Designing a minibinder against a Tim44-like domain

A binder at this site has to cover a broad patch of aliphatic and aromatic side chains, spread across strands and helices, while accommodating the charged and polar groups among them. Burying nonpolar surface is generally favorable, but a polar group stripped of water needs a new partner. The target is a Tim44-like domain-containing protein from flowering plants (Mesangiospermae), and the binder has 86 residues.

Target sequence: MGVAETLKKYCFPEVIELCKAEHGSYQSNGIFFDNKILHISDVEVRETKMMGNSPIIILAFQTQQVYCVRDRHGSITEGSQDTIHTVYYAWAMQLVDAEELGDGALYPIWRLREMQQFGVQALI

Starting binder: MSASAARTITVDLDSPDAAETIEELEALLDYFAGRSPVRIRFRVSPETKRRLREAVEAVLSFLVQFGQRPRRGDPEEILDALRRLQ

Folding the sequences together gives this model.
Amino acid sequence: MGVAETLKKYCFPEVIELCKAEHGSYQSNGIFFDNKILHISDVEVRETKMMGNSPIIILAFQTQQVYCVRDRHGSITEGSQDTIHTVYYAWAMQLVDAEELGDGALYPIWRLREMQQFGVQALI
Amino acid sequence: MSASAARTITVDLDSPDAAETIEELEALLDYFAGRSPVRIRFRVSPETKRRLREAVEAVLSFLVQFGQRPRRGDPEEILDALRRLQ
Repeated sequence: MGVAETLKKYCFPEVIELCKAEHGSYQSNGIFFDNKILHISDVEVRETKMMGNSPIIILAFQTQQVYCVRDRHGSITEGSQDTIHTVYYAWAMQLVDAEELGDGALYPIWRLREMQQFGVQALI
Repeated sequence: MSASAARTITVDLDSPDAAETIEELEALLDYFAGRSPVRIRFRVSPETKRRLREAVEAVLSFLVQFGQRPRRGDPEEILDALRRLQ
């Protein structure tokens, strides 16, 4: 499955467009991320609710990631290849019925409706 | 510490009639708004948790390629922001 197909499967278009806009803004300013995920925690269900007729599940999880930012020349401008951040995520996932998916979909899927995140630099 | 003794109804998302059940419950909640506080919770099966983790891993691997600057914050404040989805 290609990148565009993966994003369309698991994300609402508004999330995709936000990510693309932020990515384009970073690139225009000469900011290039060289991050790497080292660990993803268990994905915890923190809350369930309704949004209109749609079930929402709020997920919480954390990661440990290398934080490394480079310029157009590849020089590190922030962090390093050894700088580790703990990044906390809160995601609202919305259930999309198979009927709304179209194309003969047999099963509903969970799509990212909204996300929040913050990071804390690991000290050591 | 709830301000009221809100009644919780648990719905099994793996039930074949879950979508119809949710729709019926939502209509009843709208009717009783302000009269009898009721909350709907969903039972999340191991299979649903697995599907959710698959989605997280797929999207997160992509987000790392786009890059994001983490900001400082408190996990509970972030969860509170998502709880206000309309």

All structures here are computer models, and effects on binding are predicted from them rather than measured. Each step edits the reference, the best binder so far, and is compared with it.

Step 1. F66S with L79M is predicted to be neutral. In the binder's second helix, serine gives up the ring's contact with target L7 but touches C19 and hydrogen-bonds to the H23 backbone. In the third helix, methionine trades target A90 for R46 and I58. The aromatic ring appears dispensable, although the edits could offset each other. Neither is kept.

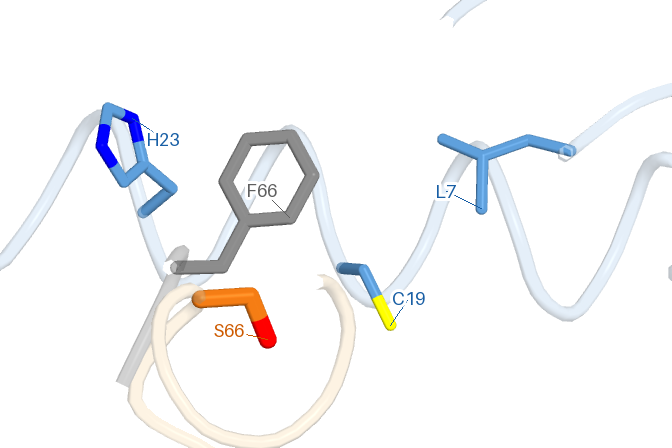
F66S beside target L7, C19 and H23, with the old side chain gray, the new one orange and target residues blue. Here and below, any dashes link polar atoms that lie close in one sampled model; a bond that most other predictions lack is treated as absent in the text.

Step 2. K49R, in the second helix, should leave predicted binding about the same. Lysine has no steady partner, and arginine only grazes target V43 and V45, whose side chains offer nothing to its charge. The reference stands.

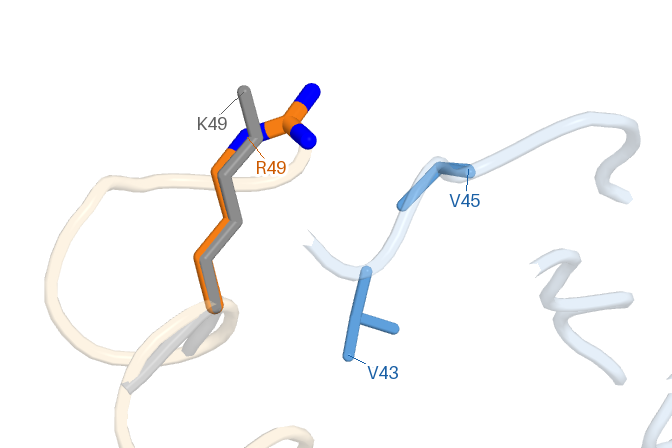
K49R with target V43 and V45.

Step 3. For A58Y, also in the second helix, the prediction is neutral. Alanine already touches target Y10, and tyrosine adds T6. Extra bulk fits here without evident reward, so alanine stays.

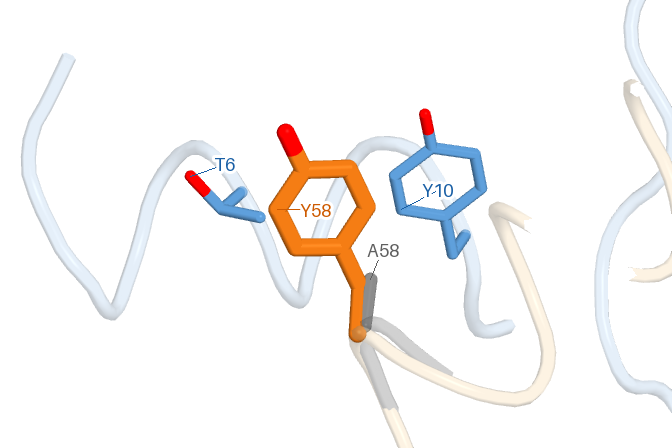
A58Y alongside target T6 and Y10.

Step 4. Together, F66M and R71G are predicted to stabilize the complex. Methionine leaves target L7 and lies along C19, K20 and H23, where a flexible chain may fit better than a rigid ring. In the following binder loop, glycine loses arginine's hydrogen bond to target Q116 but retains the backbone bond to G119. The credit cannot be divided, and both edits enter the reference.

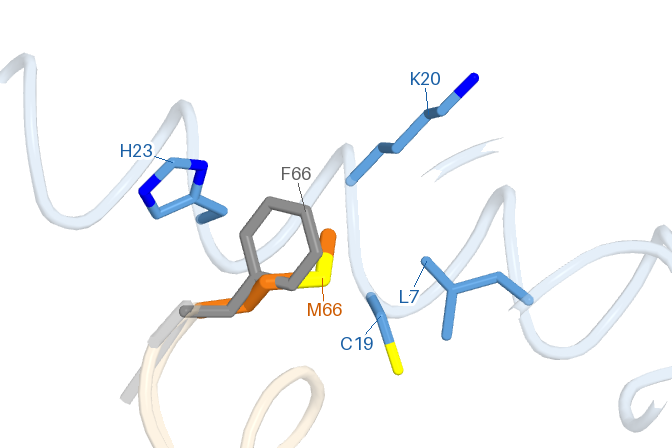
F66M among target L7, C19, K20 and H23.

Step 5. G73A plus L85F is predicted to weaken binding. Near the binder's C terminus, leucine touches target M51 and makes a backbone hydrogen bond to target K49; phenylalanine does neither and just brushes E114. In the loop before the third helix, alanine loses glycine's faint contact with target F118, and nearby binder G71 loses its backbone bond. Poor ring fit or reduced loop freedom could be responsible. Both edits are dropped.

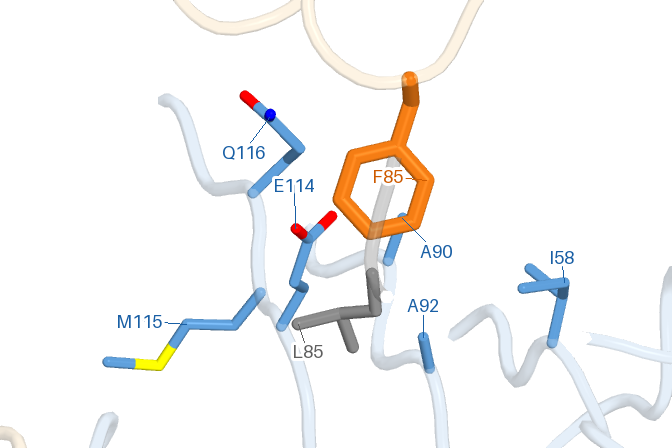
L85F, with the old binder overlaid on the new pose, near target I58, A92 and E114.

Step 6. R69Y, in that same loop, is predicted to be deleterious. Arginine rests against target F33 and forms a salt bridge with E78. Tyrosine instead meets target Y67 and H85, hydrogen-bonding to the latter. These contacts apparently cannot replace the charge pair, and arginine is retained.

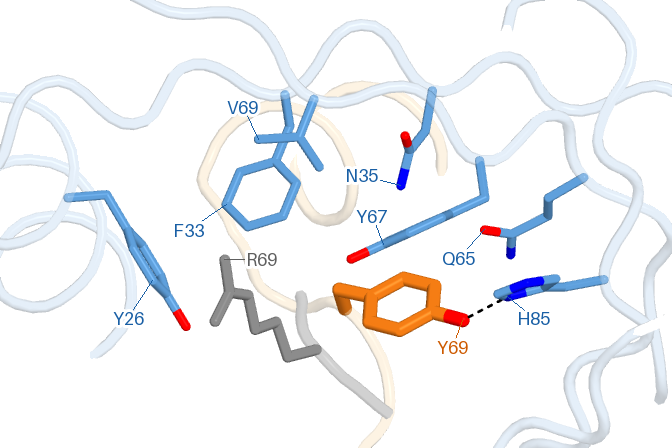
R69Y with target F33, Y67 and H85.

Step 7. Combining R51Q and L79R is predicted to destabilize the complex. In the second helix, glutamine loses arginine's contact with target Y107 and scarcely reaches W110. At binder position 79, leucine lies against target R46, whereas arginine finds no steady partner. Like-charge repulsion is plausible, since uncharged methionine was tolerated in step 1, but neither edit is tested alone. The pair is discarded.

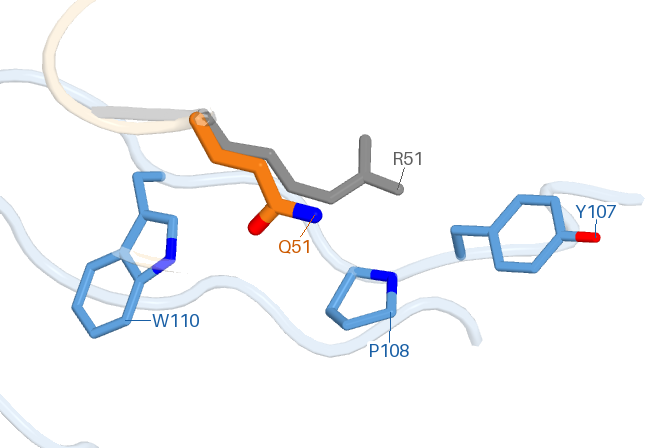
R51Q near target Y107, P108 and W110.

Step 8. Q86F, at the binder's last residue, has a neutral predicted effect. Glutamine skims target M51 and G52, while phenylalanine spreads over K49, M51, I56, A92, R113 and E114. Meanwhile, binder L85 loses its hold on target K49 and M51, so the gain may cancel against its neighbor's loss. The reference is unchanged.

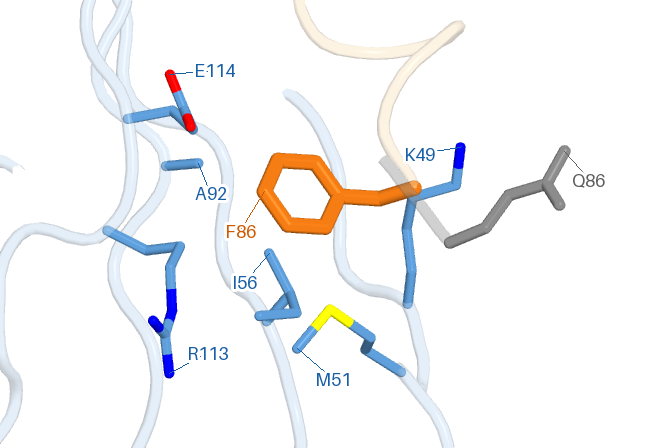
Q86F among target K49, M51, I56, A92, R113 and E114.

Step 9. R41G with V56M is predicted neither to strengthen nor to weaken binding. Position 41, in the binder's second strand, only grazes target T48 with either residue. In the second helix, methionine keeps valine's contacts with target F61 and W91 and exchanges V43 for I40. This greasy surface seems to accept either nonpolar shape. Neither edit is adopted.

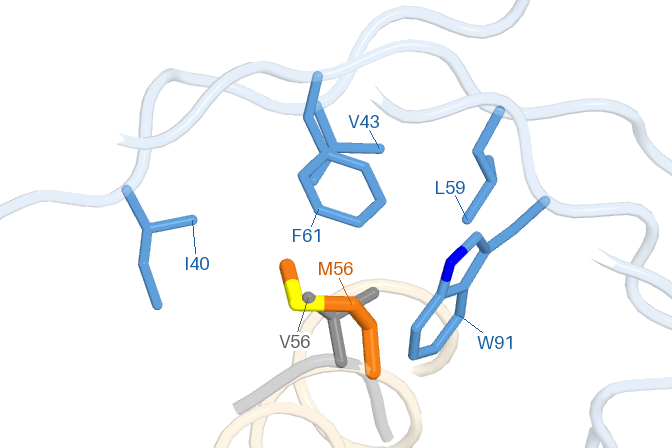
V56M with target I40, V43, F61 and W91.

Step 10. I78A, in the third helix, is predicted to be neutral. Isoleucine spans target Y88 to A90 and Q116 to F118, while alanine reaches only Q116 and F118. The contacts do not explain why so much can be shed at no apparent cost. Isoleucine remains.

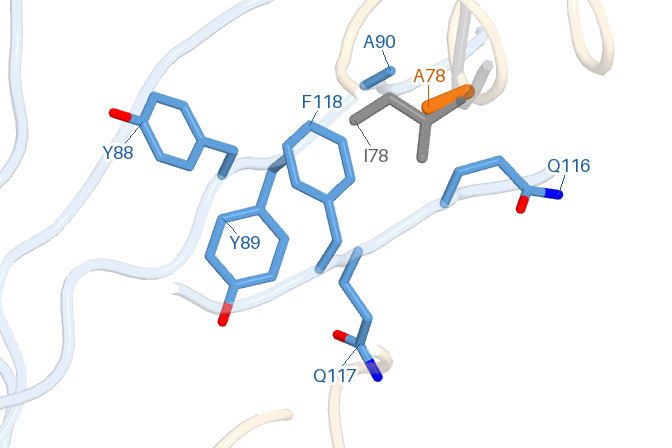
I78A beside target Y88 to A90 and Q116 to F118.

Step 11. Weaker binding is predicted for L13K. This leucine, in the loop after the binder's first strand, sits against target P55 and W110. Lysine makes no steady contact, the pose shifts, and binder F42 and V44 lose contacts too. Leucine probably anchors this end of the interface in a way a charged side chain cannot, and it is kept.

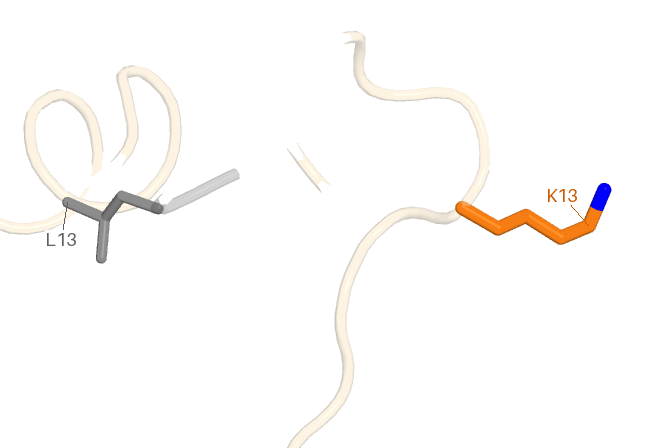
L13K, with the old binder overlaid on the new pose and no target residue near enough to draw.

Step 12. T48L and A58D, both in the second helix, are jointly predicted to be beneficial. Leucine touches target W110 as threonine does, but offers the indole a wholly nonpolar surface. Aspartate keeps alanine's contact with target Y10 and adds a hydrogen bond to it. Either could account for the gain, and both join the reference.

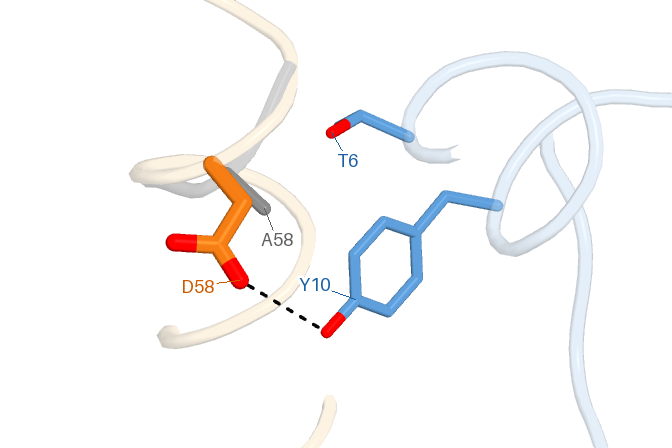
A58D next to target T6 and Y10.

Step 13. The predicted effect of R53Q, in the second helix, is neutral. Arginine hydrogen-bonds to the backbone of target I40 and S41, and glutamine to that of S41 and V43. Hydrogen bonding may matter more here than charge. Arginine stays.

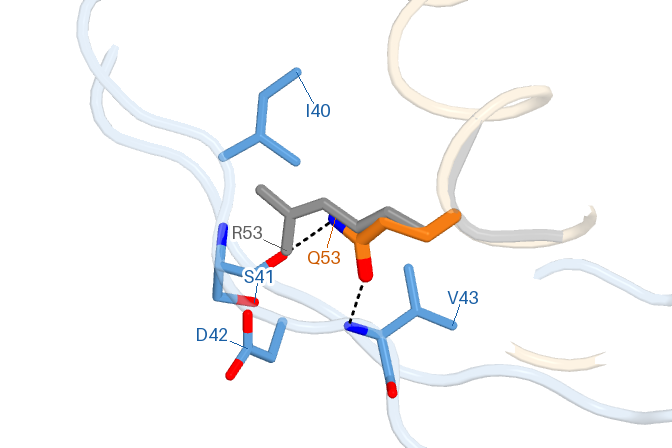
R53Q along target I40, S41, D42 and V43.

Step 14. A19L, in the first helix, is predicted to strengthen binding. Alanine hardly reaches target L95, whereas leucine settles against S54, L95 and D97. With no other contact changes, filling this gap is the likely cause. The edit is carried into the reference.

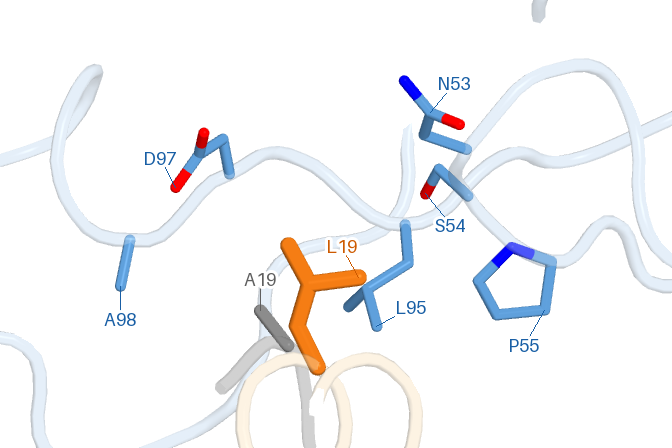
A19L with target S54, L95 and D97.

Step 15. S15G, in the loop before the first helix, is predicted to destabilize the complex. Both residues merely brush target P108, so direct contact does not explain the result. However, binder L19 loses target S54 and D97, and binder I22 loses target M50, suggesting that a looser loop unsettles the helix. Serine is retained.

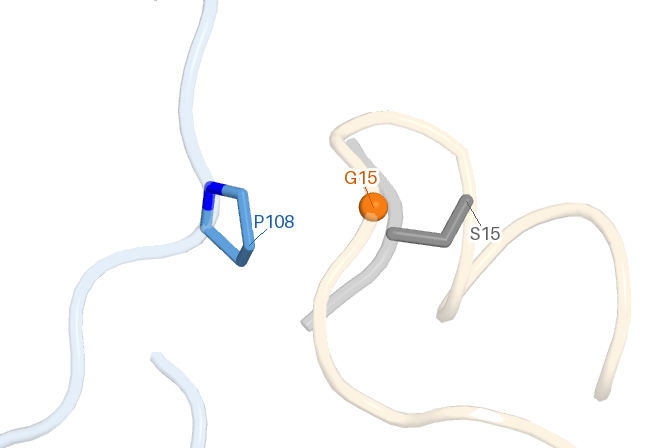
S15G near target P108.

Step 16. Q68I, in the loop after the second helix, leaves predicted binding essentially unchanged. Isoleucine keeps contact with target Q117 but cannot make glutamine's hydrogen bond to E22. That bond seems to contribute little overall, and the reference stands.

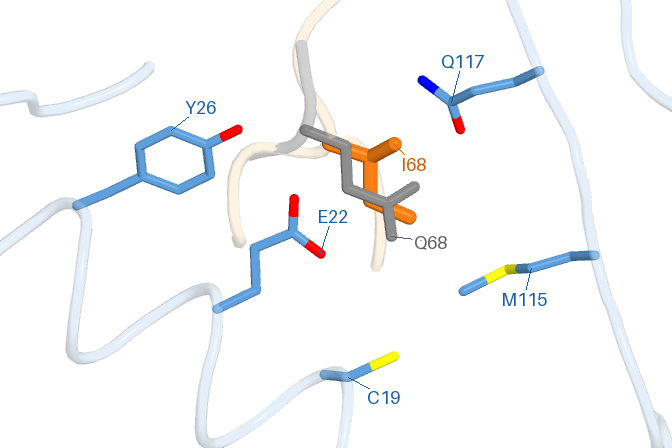
Q68I with target E22 and Q117.

Step 17. A3S with I78P is predicted to be deleterious. Binder position 3, near the N terminus, has no steady target contact either way. Proline retains only target A90 from isoleucine's broad footprint, and binder P70 and P75 lose contact with target F118 and Y88, respectively. Because alanine was tolerated at position 78, distortion of the helix is likelier than simple loss of bulk, though A3S cannot be excluded. Neither edit is kept.

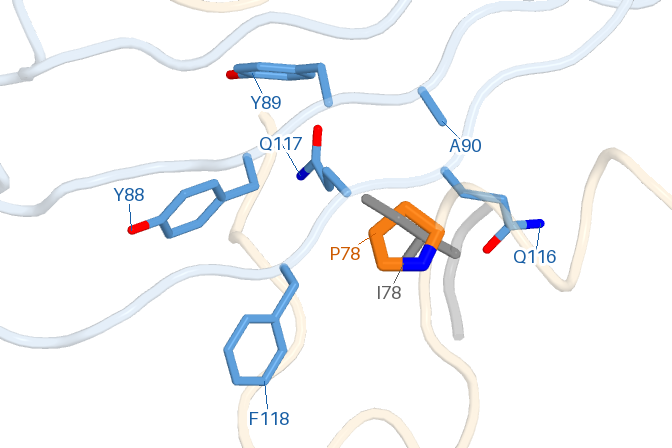
I78P beside target Y88 to A90 and Q116 to F118.

The best design is the reference from step 14, carrying A19L, T48L, A58D, F66M and R71G. It is predicted to bind far more strongly than the starting binder, and its interface is modelled with confidence.

Final binder: MSASAARTITVDLDSPDALETIEELEALLDYFAGRSPVRIRFRVSPELKRRLREAVEDVLSFLVQMGQRPGRGDPEEILDALRRLQ

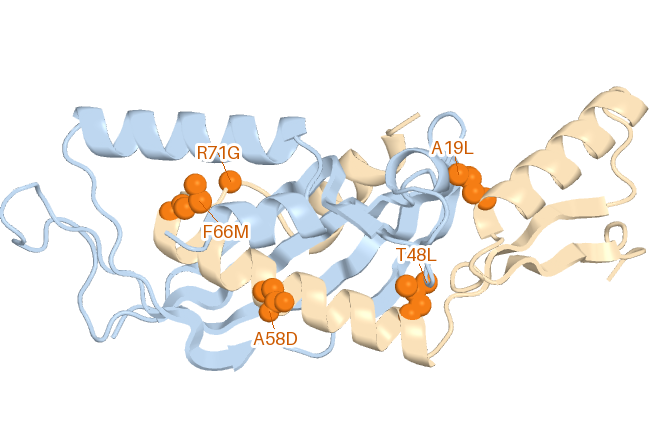
The final complex, with the target pale blue, the binder pale orange and side chains that differ from the start as orange spheres.

The predictions favor a largely nonpolar interface. Binder L52, V56, V59, L60 and L63 cover the target surface around W91, F61 and M93, binder F42 lies across target T48 to M50, and binder L82 rests on target A90 to A92. Of these, only position 56 was varied, so their roles are inferred from contacts. The clearest single-edit preferences are for leucine at binder position 13, against target P55 and W110, leucine at 19, against target L95, and arginine at 69, paired with target E78.

Binder L48 with D58, and M66 with G71, are favored as pairs. The hydrogen bond from D58 to target Y10 is absent from the final model, so it should not be assumed essential. Binder position 53 accepts either hydrogen-bond donor tried, while extra bulk at 58 or 86 brings no predicted gain.

The predictions argue against lysine at binder position 13, glycine at 15 and tyrosine at 69. With less certainty, because they come from paired edits, they also disfavor proline at 78, phenylalanine at 85 and a positive charge at 79, beside target R46.